The target is a polymerase beta nucleotidyltransferase domain-containing protein from Cyanophyceae.

Target sequence: MGKFSADAMQRYILTAKQREQQTLQRRQDRQAQAMMIASTAAQLLRDLFGASRVVVFGSLVSDRFNEASDIDLAVWDLPESRYFQAVGKLQGLSELAIDLVRVETASADLLGAIGQGTEL

Starting minibinder: PVLKKDLAGLFYSIAKRYQDKGELPTKKELKRLKKAILSMDKKYIKQIKGVILRLKEHGDPQELIEFAEKMVEELEKQ

Modelled complex:
């Protein structure tokens, strides 16, 4: 009785731990892929559009990143006249949507989030 | 199903043409946009609203913005 119950509980704990590890790995893989895409986007913004700085912020640099999340990028020195050309180019990089914010027009709340981001 | 990157691309191509040429969205473009929005999973509504916000910040045609907001409301009701 007790040995059978203890063995069943052990097997349950191991299966639950395996499920948790698989879920964590999938989330980490998605986040790593999104970071690679963000880095490629930053390179394009600098090389093709003359941007000086790019920062990734929002859910991608948090523990809240999921399959419905955007890639949130802040950009310095992207001319307003080139904004839609730039975001149109970036959408071709990924299945994820890229939300591009020019810091020159960003709200105070966005500037706060951008300040907590990671420079690319 | 429509990918969310394709929806964002459709928005931005319409906005770019307005910015470059002053041309309003065509009925064909709005029909494509309606179909694209209403085929999205509701979990992407915040992202669609984010695209609409960027259009507003960059002075895009009010007709596109109002149409898109109406389609998002329809998606929310599904």
């Amino acid at each position: 009785m007790g040995k059978f119950s203890a063995d069943a509980m052990q097997r349950y704990i191991l299966t639950a731990k395996q499920r948790e590890q698989q879920t964590l790995q999938r989330r980490q893989d998605r986040q790593a892929q999104a970071m690679m895409i963000a880095s490629t986007a930053a390179q394009l913004l600098r090389d093709l559009f003359g941007a000086s700085r790019v920062v990734v912020f929002g859910s991608l640099v948090s523990d809240r990143f999921n399959e419905a999340s955007d890639i949130d990028l802040a950009v310095w020195d992207l001319p307003e006249s080139r904004y839609f050309q730039a975001v149109g180019k970036l959408q071709g990089l990924s299945e994820l949507a890229i939300d591009l914010v020019r810091v020159e027009t960003a709200s105070a709340d966005l500037l706060g989030a951008i300040g907590q981001g990671t420079e690319l | 199903p429509v990918l969310k990157k394709d929806l964002a691309g459709l928005f931005y191509s319409i906005a770019k043409r307005y910015q470059d040429k002053g041309e309003l969205p065509t009925k064909k473009e709005l029909k494509r946009l309606k179909k694209a929005i209403l085929s999205m999973d509701k979990k992407y509504i915040k992202q669609i609203k984010g695209v609409i916000l960027r259009l507003k910040e960059h002075g895009d045609p009010q007709e596109l913005i109002e149409f898109a907001e109406k389609m998002v409301e329809e998606l929310e009701k599904q």

Structures and binding changes alike come from a prediction model's view of each variant's interface, not from measurement.

What does H58W, in the binder's third helix, do? It comes out behind in the prediction, so the starting design remains the parent. Neither version can be placed reliably on the target, which leaves no trustworthy contacts to explain the difference.

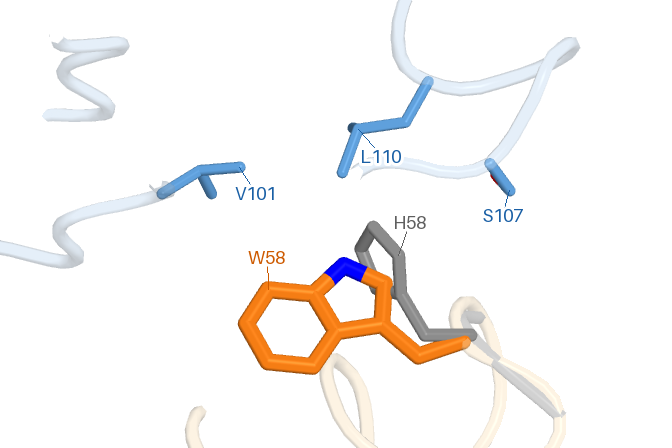
H58W near target V101, S107 and L110, with the old binder overlaid on the new pose, the old side chain gray, the new one orange and target residues blue. These views use one predicted model apiece and draw its polar contacts as dashes; the description keeps to bonds found in a majority of the models.

How about G50K, on the same helix? This design is predicted to bind much more tightly and becomes the parent. The binder now has a well-defined placement, with the new lysine forming salt bridges to target D70 and D72 and resting against D99. Glycine has no side chain to offer these three aspartates, so a long, positively charged one probably supplies an anchor.

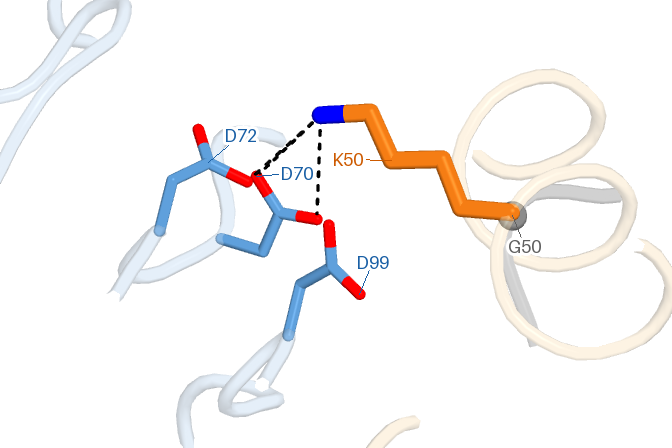
G50K with target D70, D72 and D99.

What happens with K4M, at the start of the first helix? It comes out far ahead in the prediction and is carried forward. The lysine hydrogen-bonds to the target backbone at A68 and S69 and lies against L96 and A97. Methionine keeps only the A97 contact, but the binder's neighboring K5 now settles against target S94 and A97. An uncharged side chain may let this end of the helix seat better, even at the cost of hydrogen bonds.

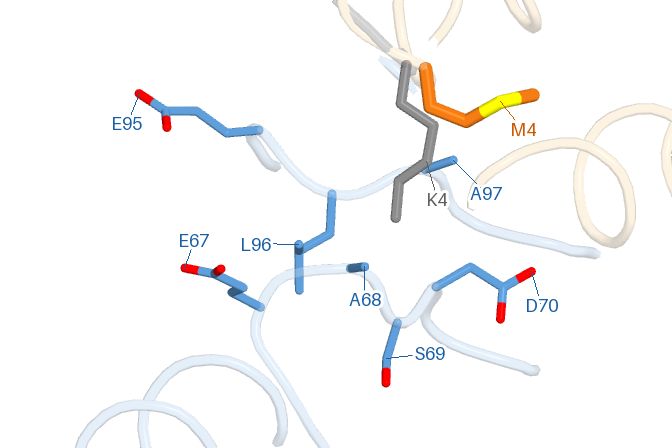
K4M beside target residues E67 to D70 and E95 to A97.

Can histidine stand in at binder position 50? K50H is predicted to bind more weakly than the parent. The salt bridges to target D70 and D72 give way to glancing contacts with D70 and D99, and binder K5 loses touch with target A97. Histidine is shorter than lysine and mostly neutral, which likely makes it a poorer partner for the aspartates.

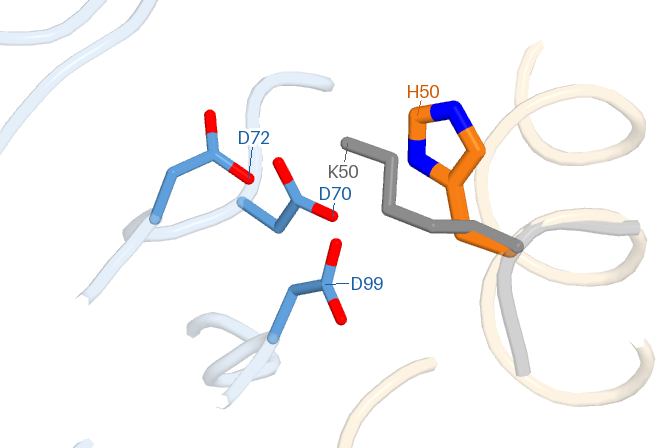
K50H with target D70, D72 and D99.

What does a larger hydrophobic residue do in the first helix? A15L falls far behind in the prediction. Alanine and leucine both sit against target F84, but the surroundings change. Binder Q19 trades its packing against target S81 for a hydrogen bond to that residue's backbone, binder K5 leaves target A97, and binder H58 loses its hydrogen bond to target R102. The extra bulk seems to shift the wider interface.

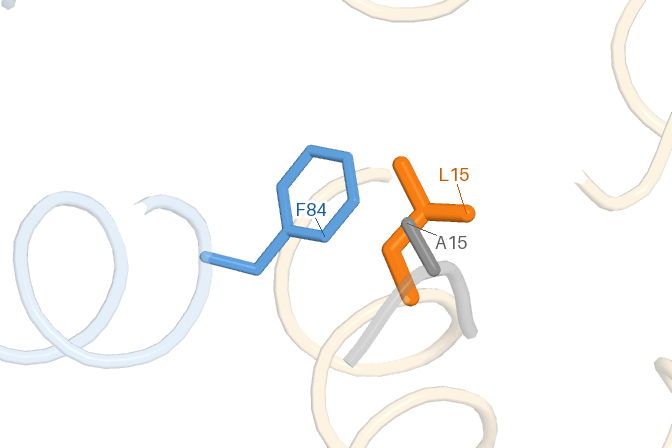
A15L next to target F84.

How does tyrosine fare at binder position 58? H58Y leaves predicted binding about the same, and the parent keeps its histidine. Both rings lie against target E80, Y83, F84 and R102, while the hydrogen bond moves from target R102 to T105. One polar aromatic side chain apparently does much the same job as the other.

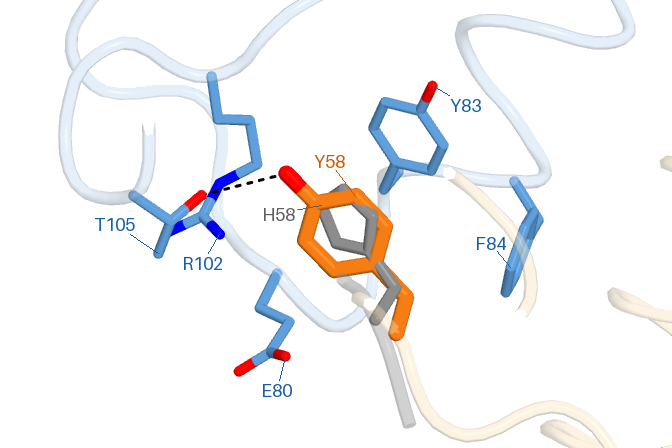
H58Y among target E80, Y83, F84, R102 and T105.

What if the third helix gains another positive charge? With Q47K, the design is predicted to bind much more weakly. Like glutamine, lysine hydrogen-bonds to the backbone of target A68 and touches D70. It also adds a salt bridge to D70, while binder K50 gains one to target D99.

Along the first helix, however, binder M4 and K5 both lose target A97, and target Q91 contacts binder K5 in place of Y12. The new charge pairs may draw the binder into a poorer overall fit.

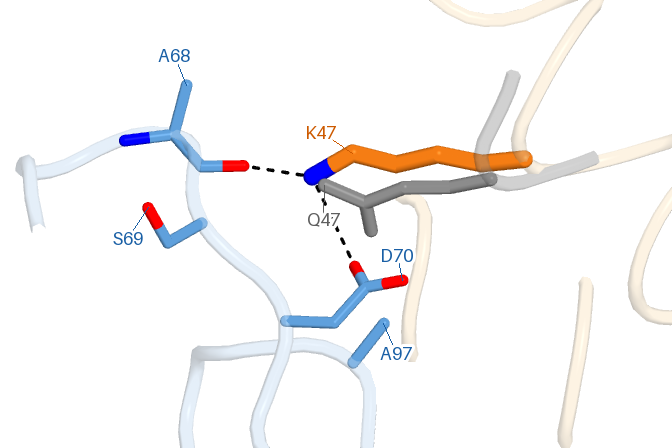
Q47K with target A68, S69, D70 and A97.

Does a hydrophobic residue suit binder position 54? R54I comes out far behind in the prediction, and the binder's placement becomes uncertain. The parent's arginine lies against target Y83 and forms a salt bridge with D99. Isoleucine has neither the reach nor the charge to do both, which plausibly accounts for the drop.

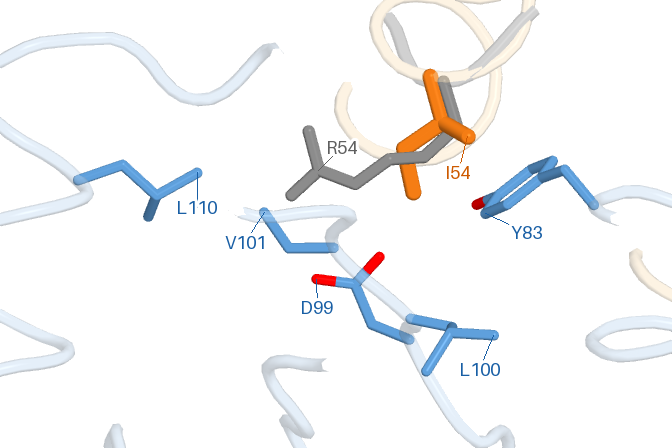
R54I overlaid on the parent's pose, with target Y83, D99, L100, V101 and L110.

And what about leucine at binder position 19? Q19L is predicted to bind much more weakly. Glutamine hydrogen-bonds to the backbone of target E80 and touches S81 and F84, whereas leucine retains only F84. Binder K5 also loses target A97, and the hydrogen bond from binder H58 to target R102 disappears. A polar tip appears to matter here, even beside an aromatic ring.

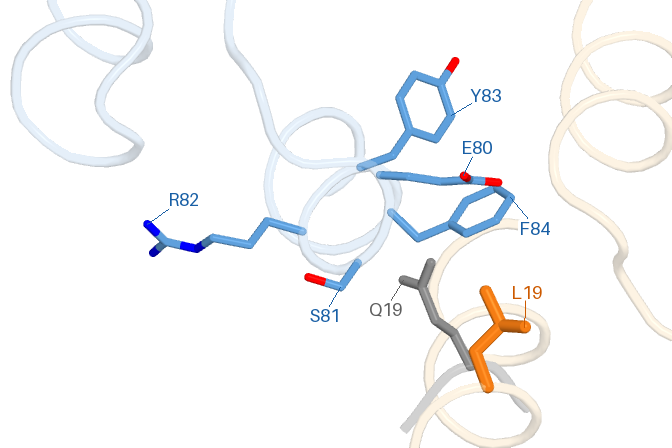
Q19L alongside target residues E80 to F84.

What comes of putting a ring at binder position 15? A15Y lands far behind the parent in the prediction, with no reliable docking arrangement. The parent's alanine already touches target F84, so, as the leucine variant suggests, there is probably little room for anything bigger.

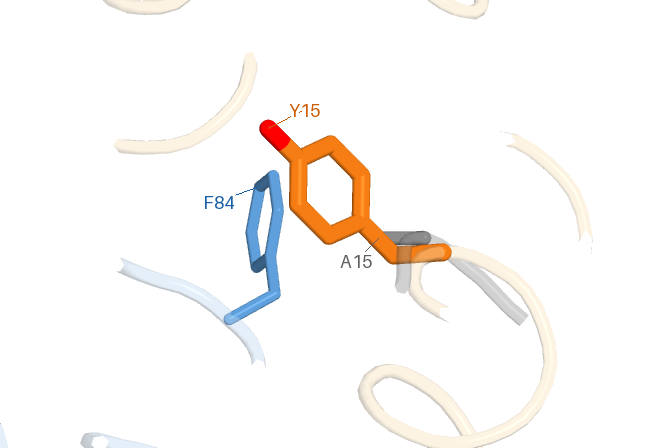
A15Y superimposed on the parent's pose, next to target F84.

Can arginine take over from the tyrosine at binder position 12? Y12R is predicted to bind far more weakly. Tyrosine covers a patch formed by target F84, V87, G88 and Q91. Arginine still touches F84 and V87 and makes hydrogen bonds to Q91 and the backbone of target I98, but it gives up G88. Binder K5 also loses target S94 and A97, and binder Q19 loses target S81. The new bonds seem a poor exchange for a broad, flat ring.

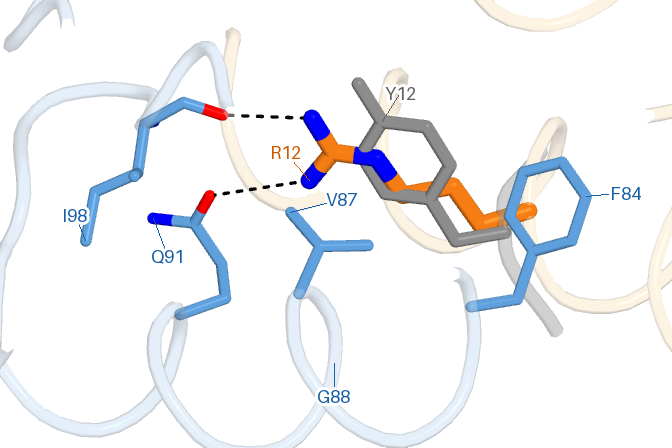
Y12R with target F84, V87, G88, Q91 and I98.

What does reversing a charge early in the third helix do? K43E puts the design far behind in the prediction and leaves its position on the target in doubt. The parent's lysine simply rests against target A68, which alone does not explain so large an effect. Repulsion between the new glutamate and nearby target E67 is one possibility.

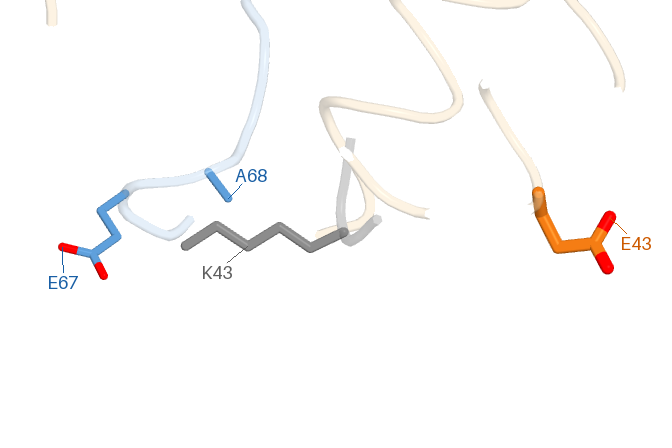
K43E overlaid on the parent's pose, beside target E67 and A68.

How does aspartate behave at binder position 50? The K50D design is predicted to bind much more weakly. The salt bridges to target D70 and D72 vanish, and a negative charge now sits close to D70 and D99. Elsewhere, binder K43 gains a salt bridge to target E67 and binder Y12 loses target G88. The order of lysine, then histidine, then aspartate fits a site that favors positive charge.

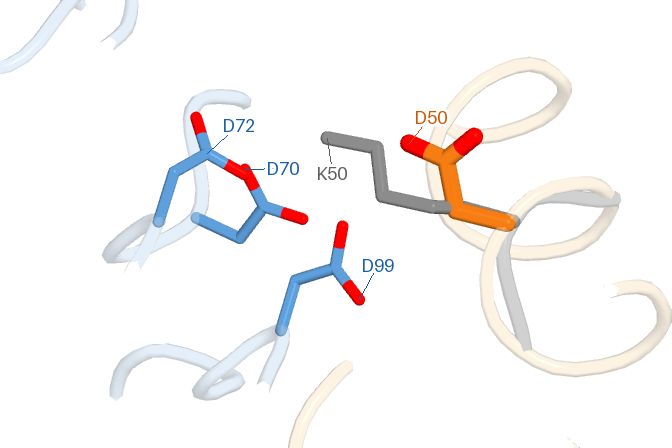
K50D with target D70, D72 and D99.

And aspartate at binder position 12? Y12D trails far behind in the prediction, and no dependable pose emerges. A short, charged side chain is unlikely to cover the target surface from F84 to Q91 as tyrosine does. With both arginine and aspartate faring badly, the missing ring is the likely common cause.

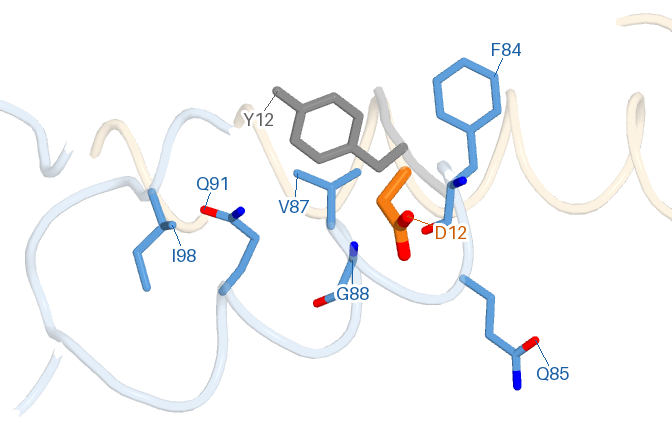
Y12D superimposed on the parent's pose, with target F84, Q85, V87, G88, Q91 and I98.

What about a flexible side chain at binder position 15? A15M is predicted to bind more weakly. Methionine keeps alanine's contact with target F84, but binder Q19 no longer rests against target S81. The setback is smaller than with leucine or tyrosine, perhaps because an unbranched chain can bend away from a tight spot.

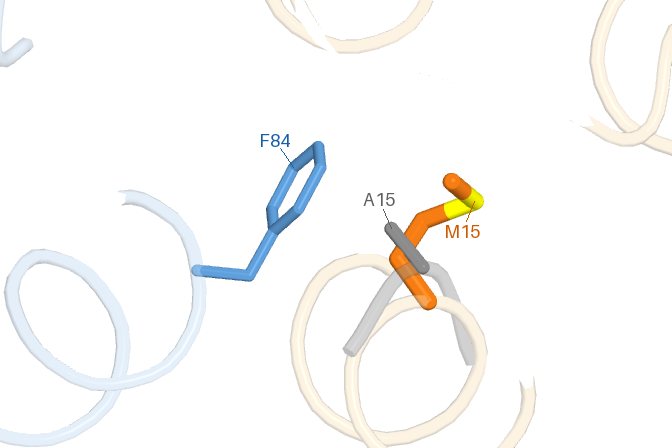
A15M next to target F84.

How does arginine compare with glutamine at binder position 47? Q47R comes out behind in the prediction. It still touches target D70 but drops the hydrogen bond to the backbone of A68. Binder K43 gains a salt bridge to target E67, while binder H58 loses its bond to target R102. Lysine keeps the A68 bond and fares worse still, so glutamine's advantage may lie in making that bond with a shorter, neutral side chain.

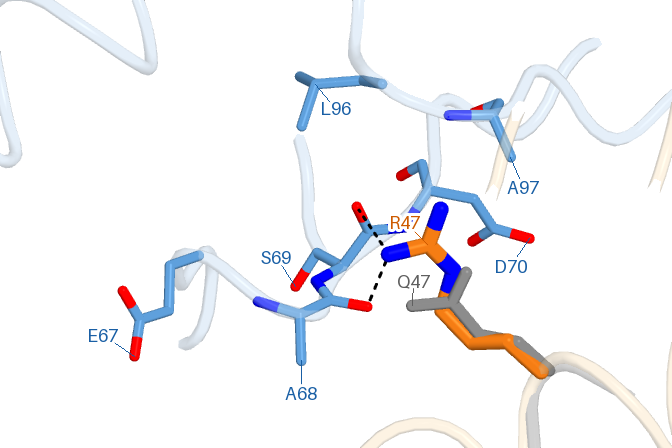
Q47R near target residues E67 to D70, L96 and A97.

Does lysine work at binder position 19? Q19K comes out about level in the prediction, so glutamine stays. Lysine keeps the contact with target F84, loses S81, and replaces the hydrogen bond to E80's backbone with a salt bridge to its side chain. Set beside the leucine result, this suggests that either kind of polar partner for E80 will do.

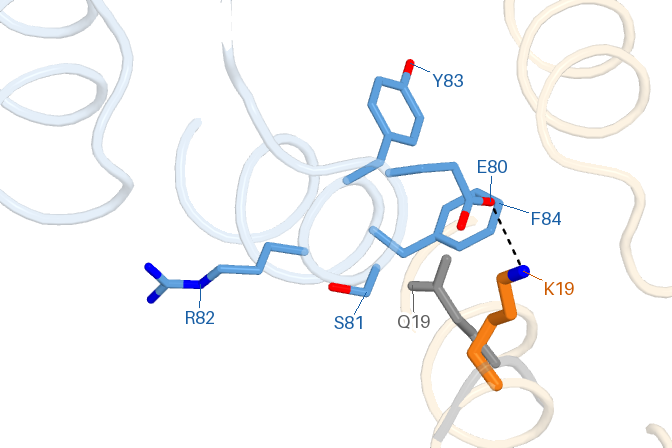
Q19K alongside target residues E80 to F84.

What happens when a binder loop loses a side chain? D60G is predicted to bind more tightly, and the mutation is kept. Aspartate lies against target F84, whereas glycine only grazes it. Binder A8 gains a contact with target Q91, and binder K5 loses its packing against target S94. Removing a charge from beside a hydrophobic ring may help, as may a more flexible loop, though the contacts do not settle which.

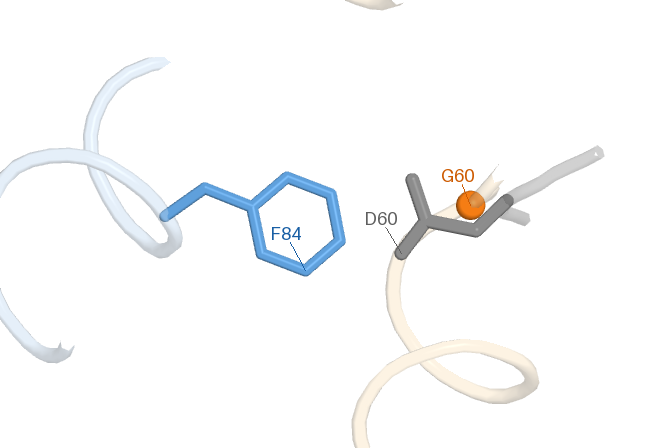
D60G next to target F84.

The best design overall combines K4M/G50K/D60G. It is predicted to bind far more tightly than the start, and its interface is modelled with confidence.

Final sequence: PVLMKDLAGLFYSIAKRYQDKGELPTKKELKRLKKAILSMDKKYIKQIKKVILRLKEHGGPQELIEFAEKMVEELEKQ

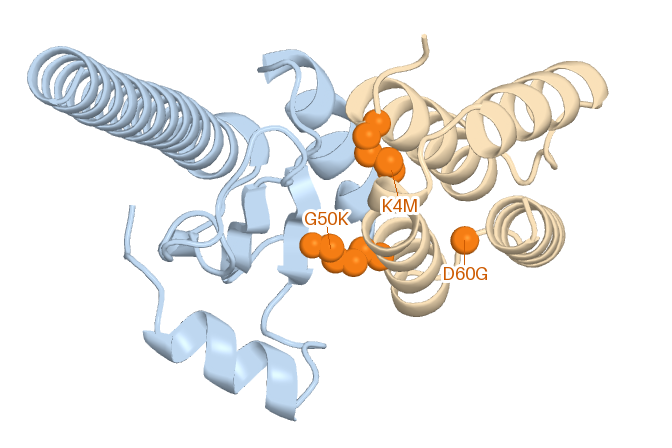
The whole final complex, with the target pale blue, the binder pale orange and the side chains that differ from the start as orange spheres.

For this target, the predictions favor a binder that serves two surfaces at once. The first is the acidic cluster of target D70, D72 and D99, which calls for long, positive side chains on the third helix. Binder K50 pairs with the first two aspartates, and binder R54 pairs with the third while lying against target Y83. Nearby, at target A68, the favored binder residues are a neutral glutamine at 47 and lysine over glutamate at 43.

The second surface centers on target F84. Here the predictions favor a binder with a tyrosine ring at 12, a small alanine at 15, glutamine or lysine at 19, histidine or tyrosine at 58, and glycine at 60. At the start of the first helix, they prefer methionine to lysine at 4, with binder K5 lying along the target loop from S94 to A97.

The changes to avoid in the binder are bulk at 15, acidic residues at 43 or 50, a charged replacement for the ring at 12, and branched hydrophobic residues at 19 or 54. Positive charge at 47 is also disfavored despite the acids nearby: an added salt bridge seems to help only when the rest of the modelled interface stays seated.